Biochemist: The target is 5-(aminomethyl)-3-furanmethanol phosphate kinase from Methanosarcinales.

Its sequence is: MTDTPRAVIKLGGSLKDCASPLIRQIDDRARQKGISVLIVPGGGVFADTVRTFQQVSGTGEDAAHWMAVLAMEQYAYYLADKSGCPLTTTLEPQEPGVTILLPYRLLQQDDSGLAHSWDVTSDTISAWVARHTGARLVKATDVDGIYLDGSLVSRIHASDLLDMEETCVDRGLPRLLLQHGMDCLIVNGRYPERVLAAMEGDVNSGTQIIGENKL

The starting minibinder is: MTEEEKEEILDEAEEMMDAIVDYPDVTDEKFEMFEANYDAVVDAVGRRDRRSRRGEWRARRARR

Structural biologist: All the structures and effects on binding we discuss are computed predictions, not laboratory measurements.

Biochemist: If the starting design acquires Glu15Met + Tyr23Trp, which way would binding move?

Structural biologist: Sharply downward, by prediction. Glu15, in the binder's first helix, forms a salt bridge with target Lys16, while Tyr23, in the binder's loop, rests against target Tyr77, Asp81 and Leu87. The variant has no reliable bound arrangement. Either the lost charge or the larger ring could be responsible.

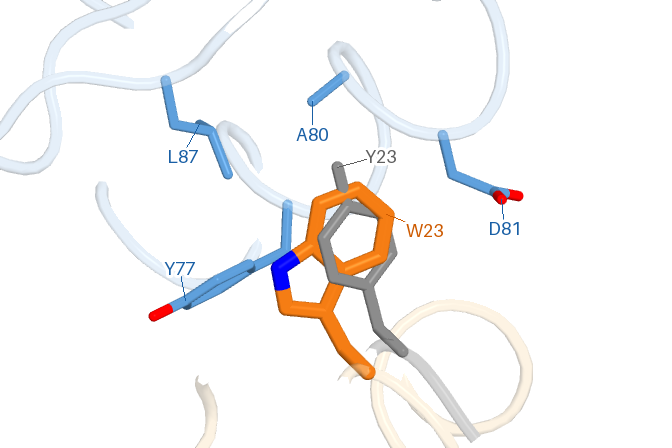
Tyr23Trp is shown with the old side chain in gray, the new one in orange, and target Tyr77, Ala80, Asp81 and Leu87 in blue. In every panel, a dashed line is a polar contact in that particular model; the discussion ignores those that don't recur across predictions.

Biochemist: Is it true that Ala19Val + Lys30Arg would leave binding unaffected?

Structural biologist: No, predicted binding rises, and this becomes the running best. In the first helix, Val19 keeps alanine's contact with target Tyr78 and also reaches Asp81. In the second, Arg30 retains the salt bridge to target Glu73 and adds packing against Tyr104. Binder Asn37 also settles against target Met67. Both larger side chains plausibly cover more surface, but neither can be credited alone.

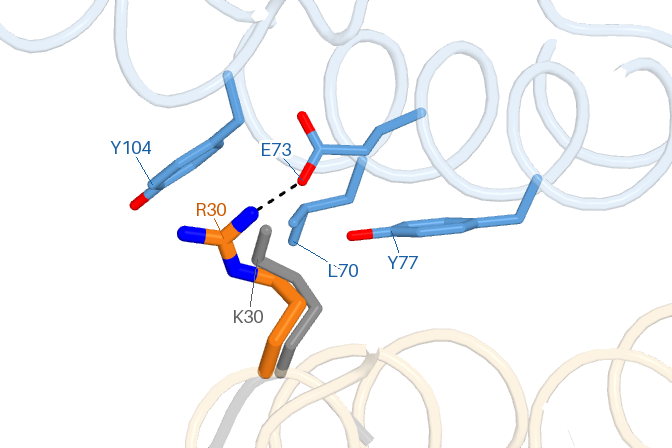
Lys30Arg is shown with target Leu70, Glu73, Tyr77 and Tyr104.

Biochemist: Would Val26Leu help or hurt the interaction?

Structural biologist: It is predicted to hurt, so valine stays. Either residue at this loop position leans on target Tyr77, and the contacts don't explain the difference. Perhaps the longer leucine fits less comfortably beside the ring.

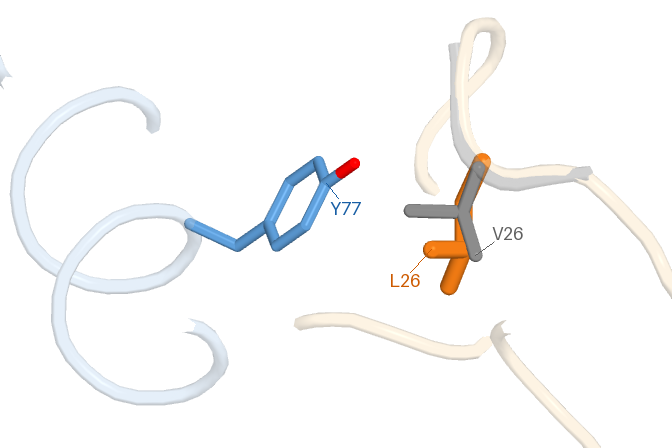
Val26Leu is shown beside target Tyr77.

Biochemist: Good or bad for binding: Glu12Lys?

Structural biologist: Very bad, in the prediction. Glu12, in the first helix, lies against target Lys16 and Val45, and with lysine there the binder cannot be placed with confidence. Reversing the charge probably turns attraction to target Lys16 into repulsion.

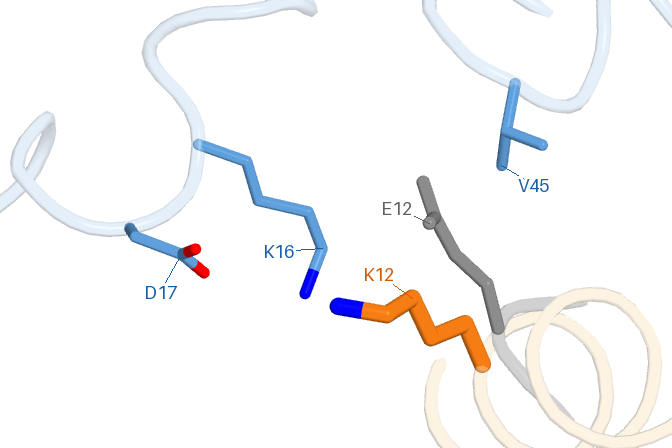
Glu12Lys is shown with target Lys16, Asp17 and Val45.

Biochemist: Is binding preserved, improved or reduced following Met17Val + Arg30Tyr?

Structural biologist: Greatly reduced, as modelled. Met17, in the first helix, only grazes target Gln74, whereas binder Arg30 pairs with target Glu73 and lies against Tyr104. No dependable complex emerges for the variant. Losing the salt bridge is a reasonable suspect, though valine also suits a helix less well than methionine, and the effects can't be separated.

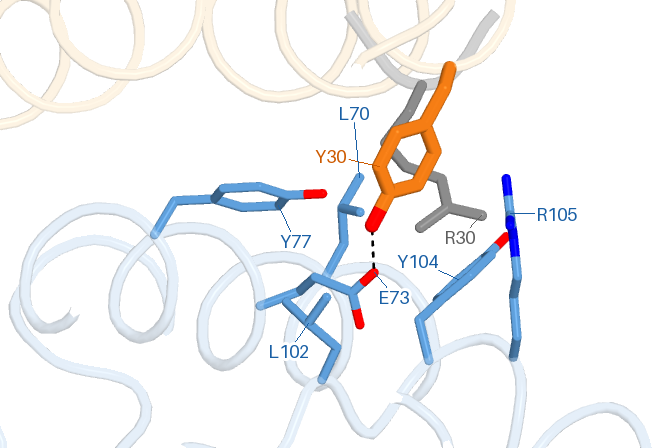
Arg30Tyr is shown among target residues including Glu73, Tyr77, Tyr104 and Arg105.

Biochemist: Asp25Gly: keep or toss, binding-wise?

Structural biologist: Keep; predicted binding improves, and the edit joins the running best. Asp25, in the binder's loop, just brushes target Tyr77, and glycine makes no consistent contact, so new packing doesn't explain the gain. Glycine may let the loop turn more easily, or it may help to remove a negative charge.

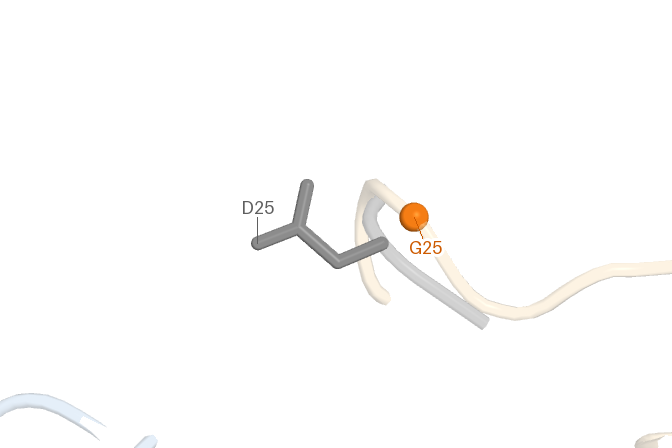
Asp25Gly is shown with no target residue near enough to draw.

Biochemist: Suppose the running best acquires Tyr23Leu. Where does binding go?

Structural biologist: A long way down, according to the prediction. Leucine in this loop still meets target Tyr77 and Asp81 but no longer reaches Leu87, and binder Glu15 loses its packing against target Tyr78. The patch seems to need tyrosine's reach or flat ring, which a smaller hydrophobic side chain doesn't supply.

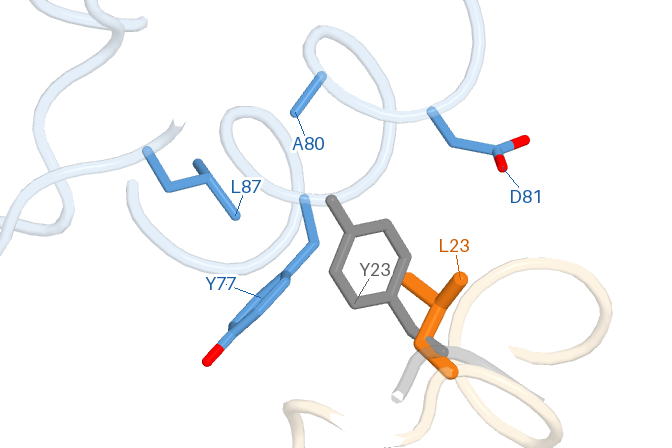
Tyr23Leu is shown with target Tyr77, Ala80, Asp81 and Leu87.

Biochemist: Would it be true to say that Val41Thr leaves binding unchanged?

Structural biologist: No, binding is expected to rise, and this is the new running best. Val41, in the second helix, sits against target Phe46 and Thr49. Threonine gives up the former contact but keeps the latter and adds a hydrogen bond there. Elsewhere, binder Met17 meets target Phe46, binder Asp43 meets target Phe53, and binder Phe34 gains a backbone hydrogen bond to target Gln74, while binder Ile9 leaves target Val45. A hydroxyl on a valine-sized side chain plausibly suits its polar neighbour, though the wider adjustments may contribute.

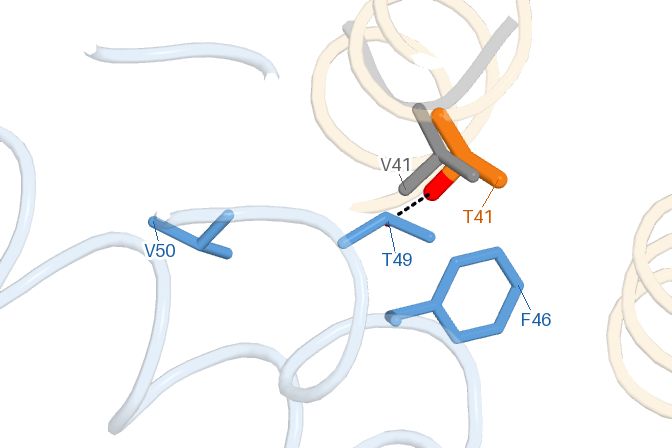
Val41Thr is shown with target Phe46, Thr49 and Val50.

Biochemist: Does Met16Ala + Tyr23Pro help or hurt?

Structural biologist: It hurts predicted binding badly. Met16, in the first helix, nestles among target Lys16, Phe46, Gln74, Tyr75 and Tyr78, and binder Tyr23 covers target Tyr77, Asp81 and Leu87. With both replaced, the binder's position becomes uncertain. Alanine probably leaves a hollow, while proline removes the aromatic ring and constrains the loop; either could suffice.

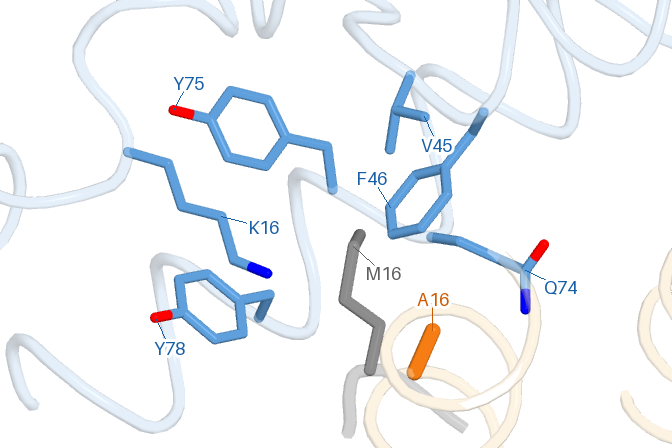
Met16Ala is shown with target Lys16, Val45, Phe46, Gln74, Tyr75 and Tyr78.

Biochemist: Is Val19Thr good or bad for binding?

Structural biologist: Bad, as computed. Both residues touch target Tyr78 and Asp81 from the first helix. Their shapes are similar, so I infer that this spot prefers a methyl group to a hydroxyl. Unlike binder Thr41, this threonine gains no hydrogen bond to the target to offset partly burying a polar group.

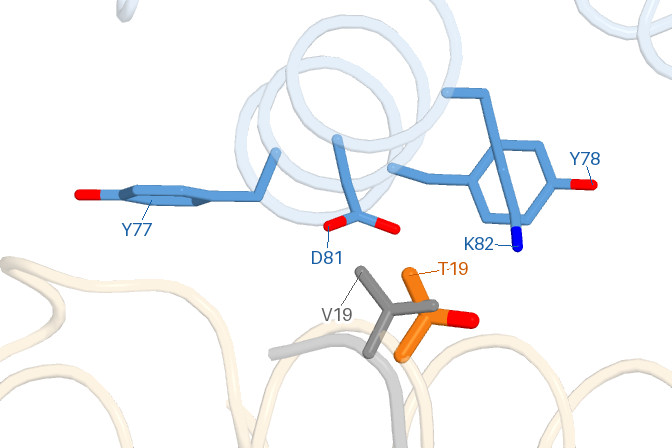
Val19Thr is shown with target Tyr77, Tyr78, Asp81 and Lys82.

Biochemist: After Ile20Lys, is binding preserved, improved or reduced?

Structural biologist: The prediction has it severely reduced. Ile20, in the first helix, presses against target Gln74 and Tyr77, and the lysine variant finds no convincing way to sit on the target. Putting a charged group into that packed space is probably costly.

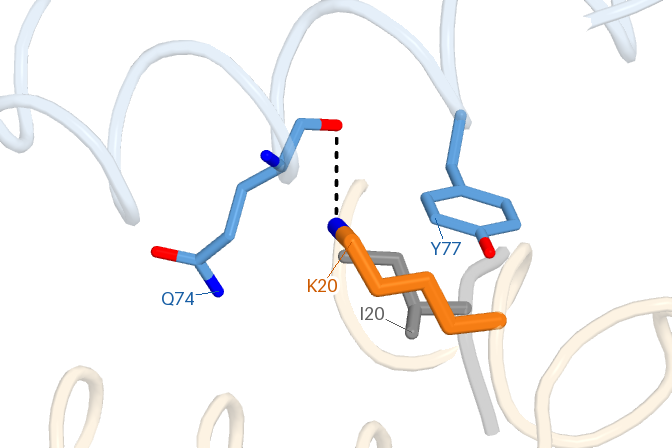
Ile20Lys is shown beside target Gln74 and Tyr77.

Biochemist: Keep or toss Val19Ile?

Structural biologist: Either; predicted binding is about the same, so the running best retains valine. Isoleucine touches the same target residues, Tyr78 and Asp81. Binder Ile9 regains target Val45 and binder Ala44 reaches target Thr49, without a clear benefit. Taken with the threonine variant, this suggests that nonpolar character matters more here than a small difference in size.

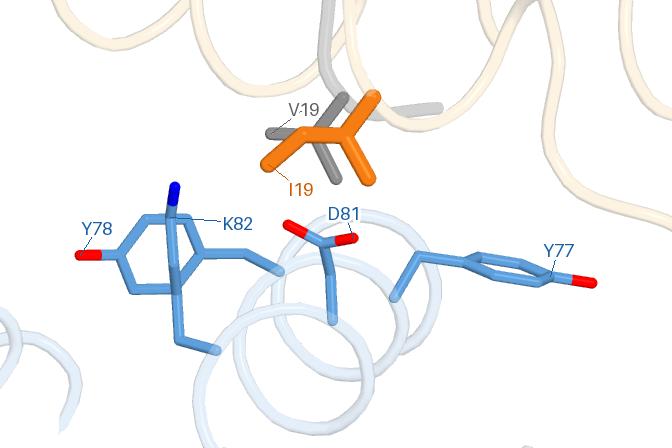
Val19Ile is shown with target Tyr77, Tyr78, Asp81 and Lys82.

Biochemist: If the running best, now carrying Gly25 and Thr41, acquires Glu12Lys, which way would binding move?

Structural biologist: Steeply downward again, by prediction. This time the binder can be placed: Lys12 touches target Lys16 but lacks glutamate's contact with Val45. Binder Met17 and Tyr38 both leave target Phe46, and binder Phe34 loses its backbone hydrogen bond to target Gln74, although binder Ala44 picks up target Thr49. Neighbouring positive charges may unsettle the interface well beyond the edit.

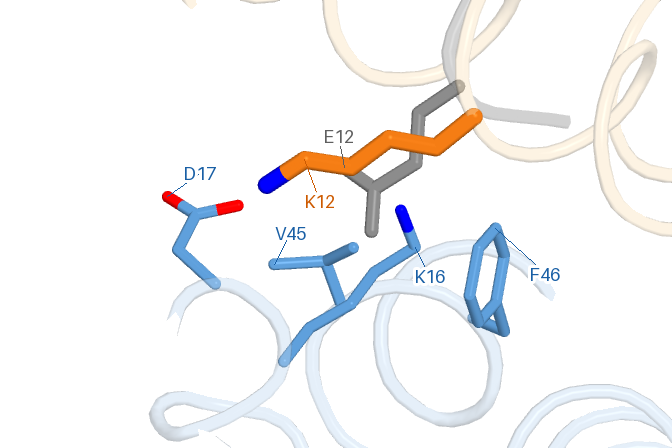
Glu12Lys is shown with target Lys16, Asp17, Val45 and Phe46.

Biochemist: Is it true that Val26Ala would make no difference to binding?

Structural biologist: No, modelled binding drops a great deal. Alanine still touches target Tyr77 from the loop, and binder Ile9 even regains target Val45, so the contacts alone don't account for it. Since leucine also does worse, valine's intermediate size or branched shape may give the closest fit.

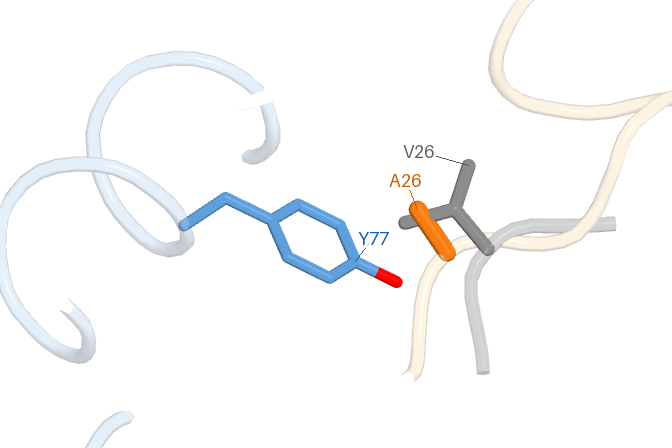
Val26Ala is shown beside target Tyr77.

Biochemist: Would Glu12Asp + Ala40Pro help or hurt?

Structural biologist: The pair is expected to hurt severely. Binder Glu12 contacts target Lys16 and Val45, and Ala40, in the second helix, rests on target Phe53. The variant yields no trustworthy bound structure. Aspartate keeps the charge but shortens the reach, while proline tends to disrupt helices. I suspect the proline, but this variant doesn't isolate it.

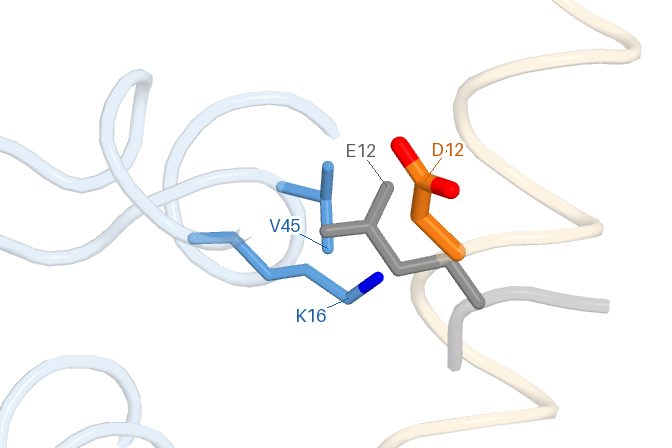
Glu12Asp is shown with target Lys16 and Val45.

Biochemist: Good or bad for binding: Ala40Leu?

Structural biologist: Very bad, as predicted. Leucine keeps alanine's contact with target Phe53 and adds Met67. However, binder Thr41 loses its hydrogen bond to target Thr49, binder Asp43 leaves target Phe53, and binder Ile20 leaves target Tyr77. The extra bulk may wedge the surfaces apart, gaining local contact at the expense of the overall fit.

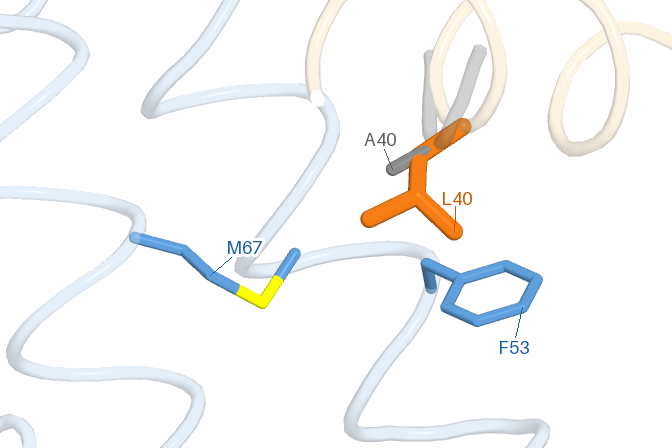
Ala40Leu is shown with target Phe53 and Met67.

Biochemist: Is binding preserved, improved or reduced with Asn37Met?

Structural biologist: Predicted binding is much reduced. Asn37, in the second helix, lies against target Met67 and hydrogen-bonds to its backbone and to target Gln74. Methionine trades these for packing against target Leu70 and Ala71. Binder Met17 and Tyr38 also leave target Phe46, and binder Phe34 loses its backbone bond to target Gln74, though binder Glu15 gains a hydrogen bond to target Tyr78. Asparagine's amide probably positions the helix in a way that nonpolar packing cannot.

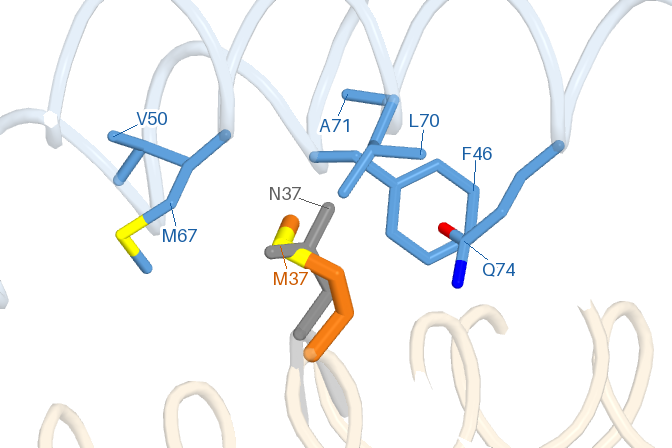
Asn37Met is shown among target residues including Met67, Leu70, Ala71 and Gln74.

Biochemist: Which design comes out best overall?

Structural biologist: The one carrying Ala19Val + Asp25Gly + Lys30Arg + Val41Thr. It is predicted to bind far better than the start, with a confidently modelled interface.

Its sequence is: MTEEEKEEILDEAEEMMDVIVDYPGVTDERFEMFEANYDATVDAVGRRDRRSRRGEWRARRARR

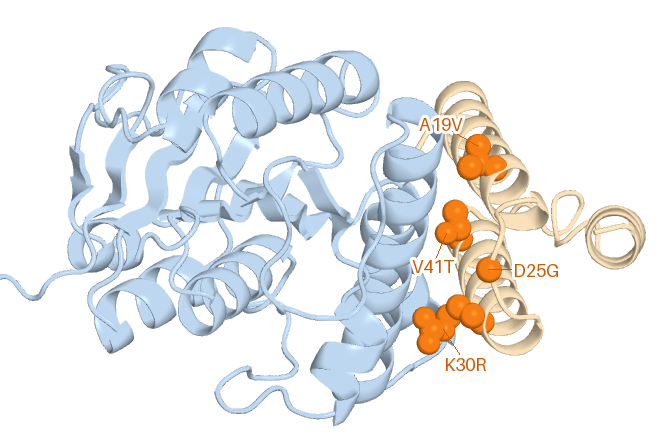
The whole final complex is shown with the target in pale blue, the binder in pale orange, and side chains that differ from the start as orange spheres.

Biochemist: What does this target want from a binder?

Structural biologist: The predictions favor closely fitted packing against its aromatic residues, supported by well-placed polar groups. In the binder's first helix, that means Glu12 and Glu15 beside target Lys16, Met16 among target Phe46, Tyr75 and Tyr78, valine or isoleucine at position 19, and nonpolar Ile20 against target Gln74 and Tyr77. In the loop, they favor Tyr23 reaching target Leu87, glycine at position 25, and Val26 against target Tyr77.

In the second helix, they favor Arg30 pairing with target Glu73, small Ala40 against target Phe53, and hydrogen bonds from Asn37 to target Met67 and Gln74 and from Thr41 to target Thr49. Binder Met33, Phe34 and Tyr38 add packing but are never varied, and positions 15, 16 and 30 change only alongside other edits, so those preferences are less certain.

The predictions argue against lysine at binder positions 12 and 20, threonine at 19, leucine at 23, shrinking or lengthening the valine at 26, adding bulk at 40, and trading the hydrogen bonds at 37 for hydrophobic contact.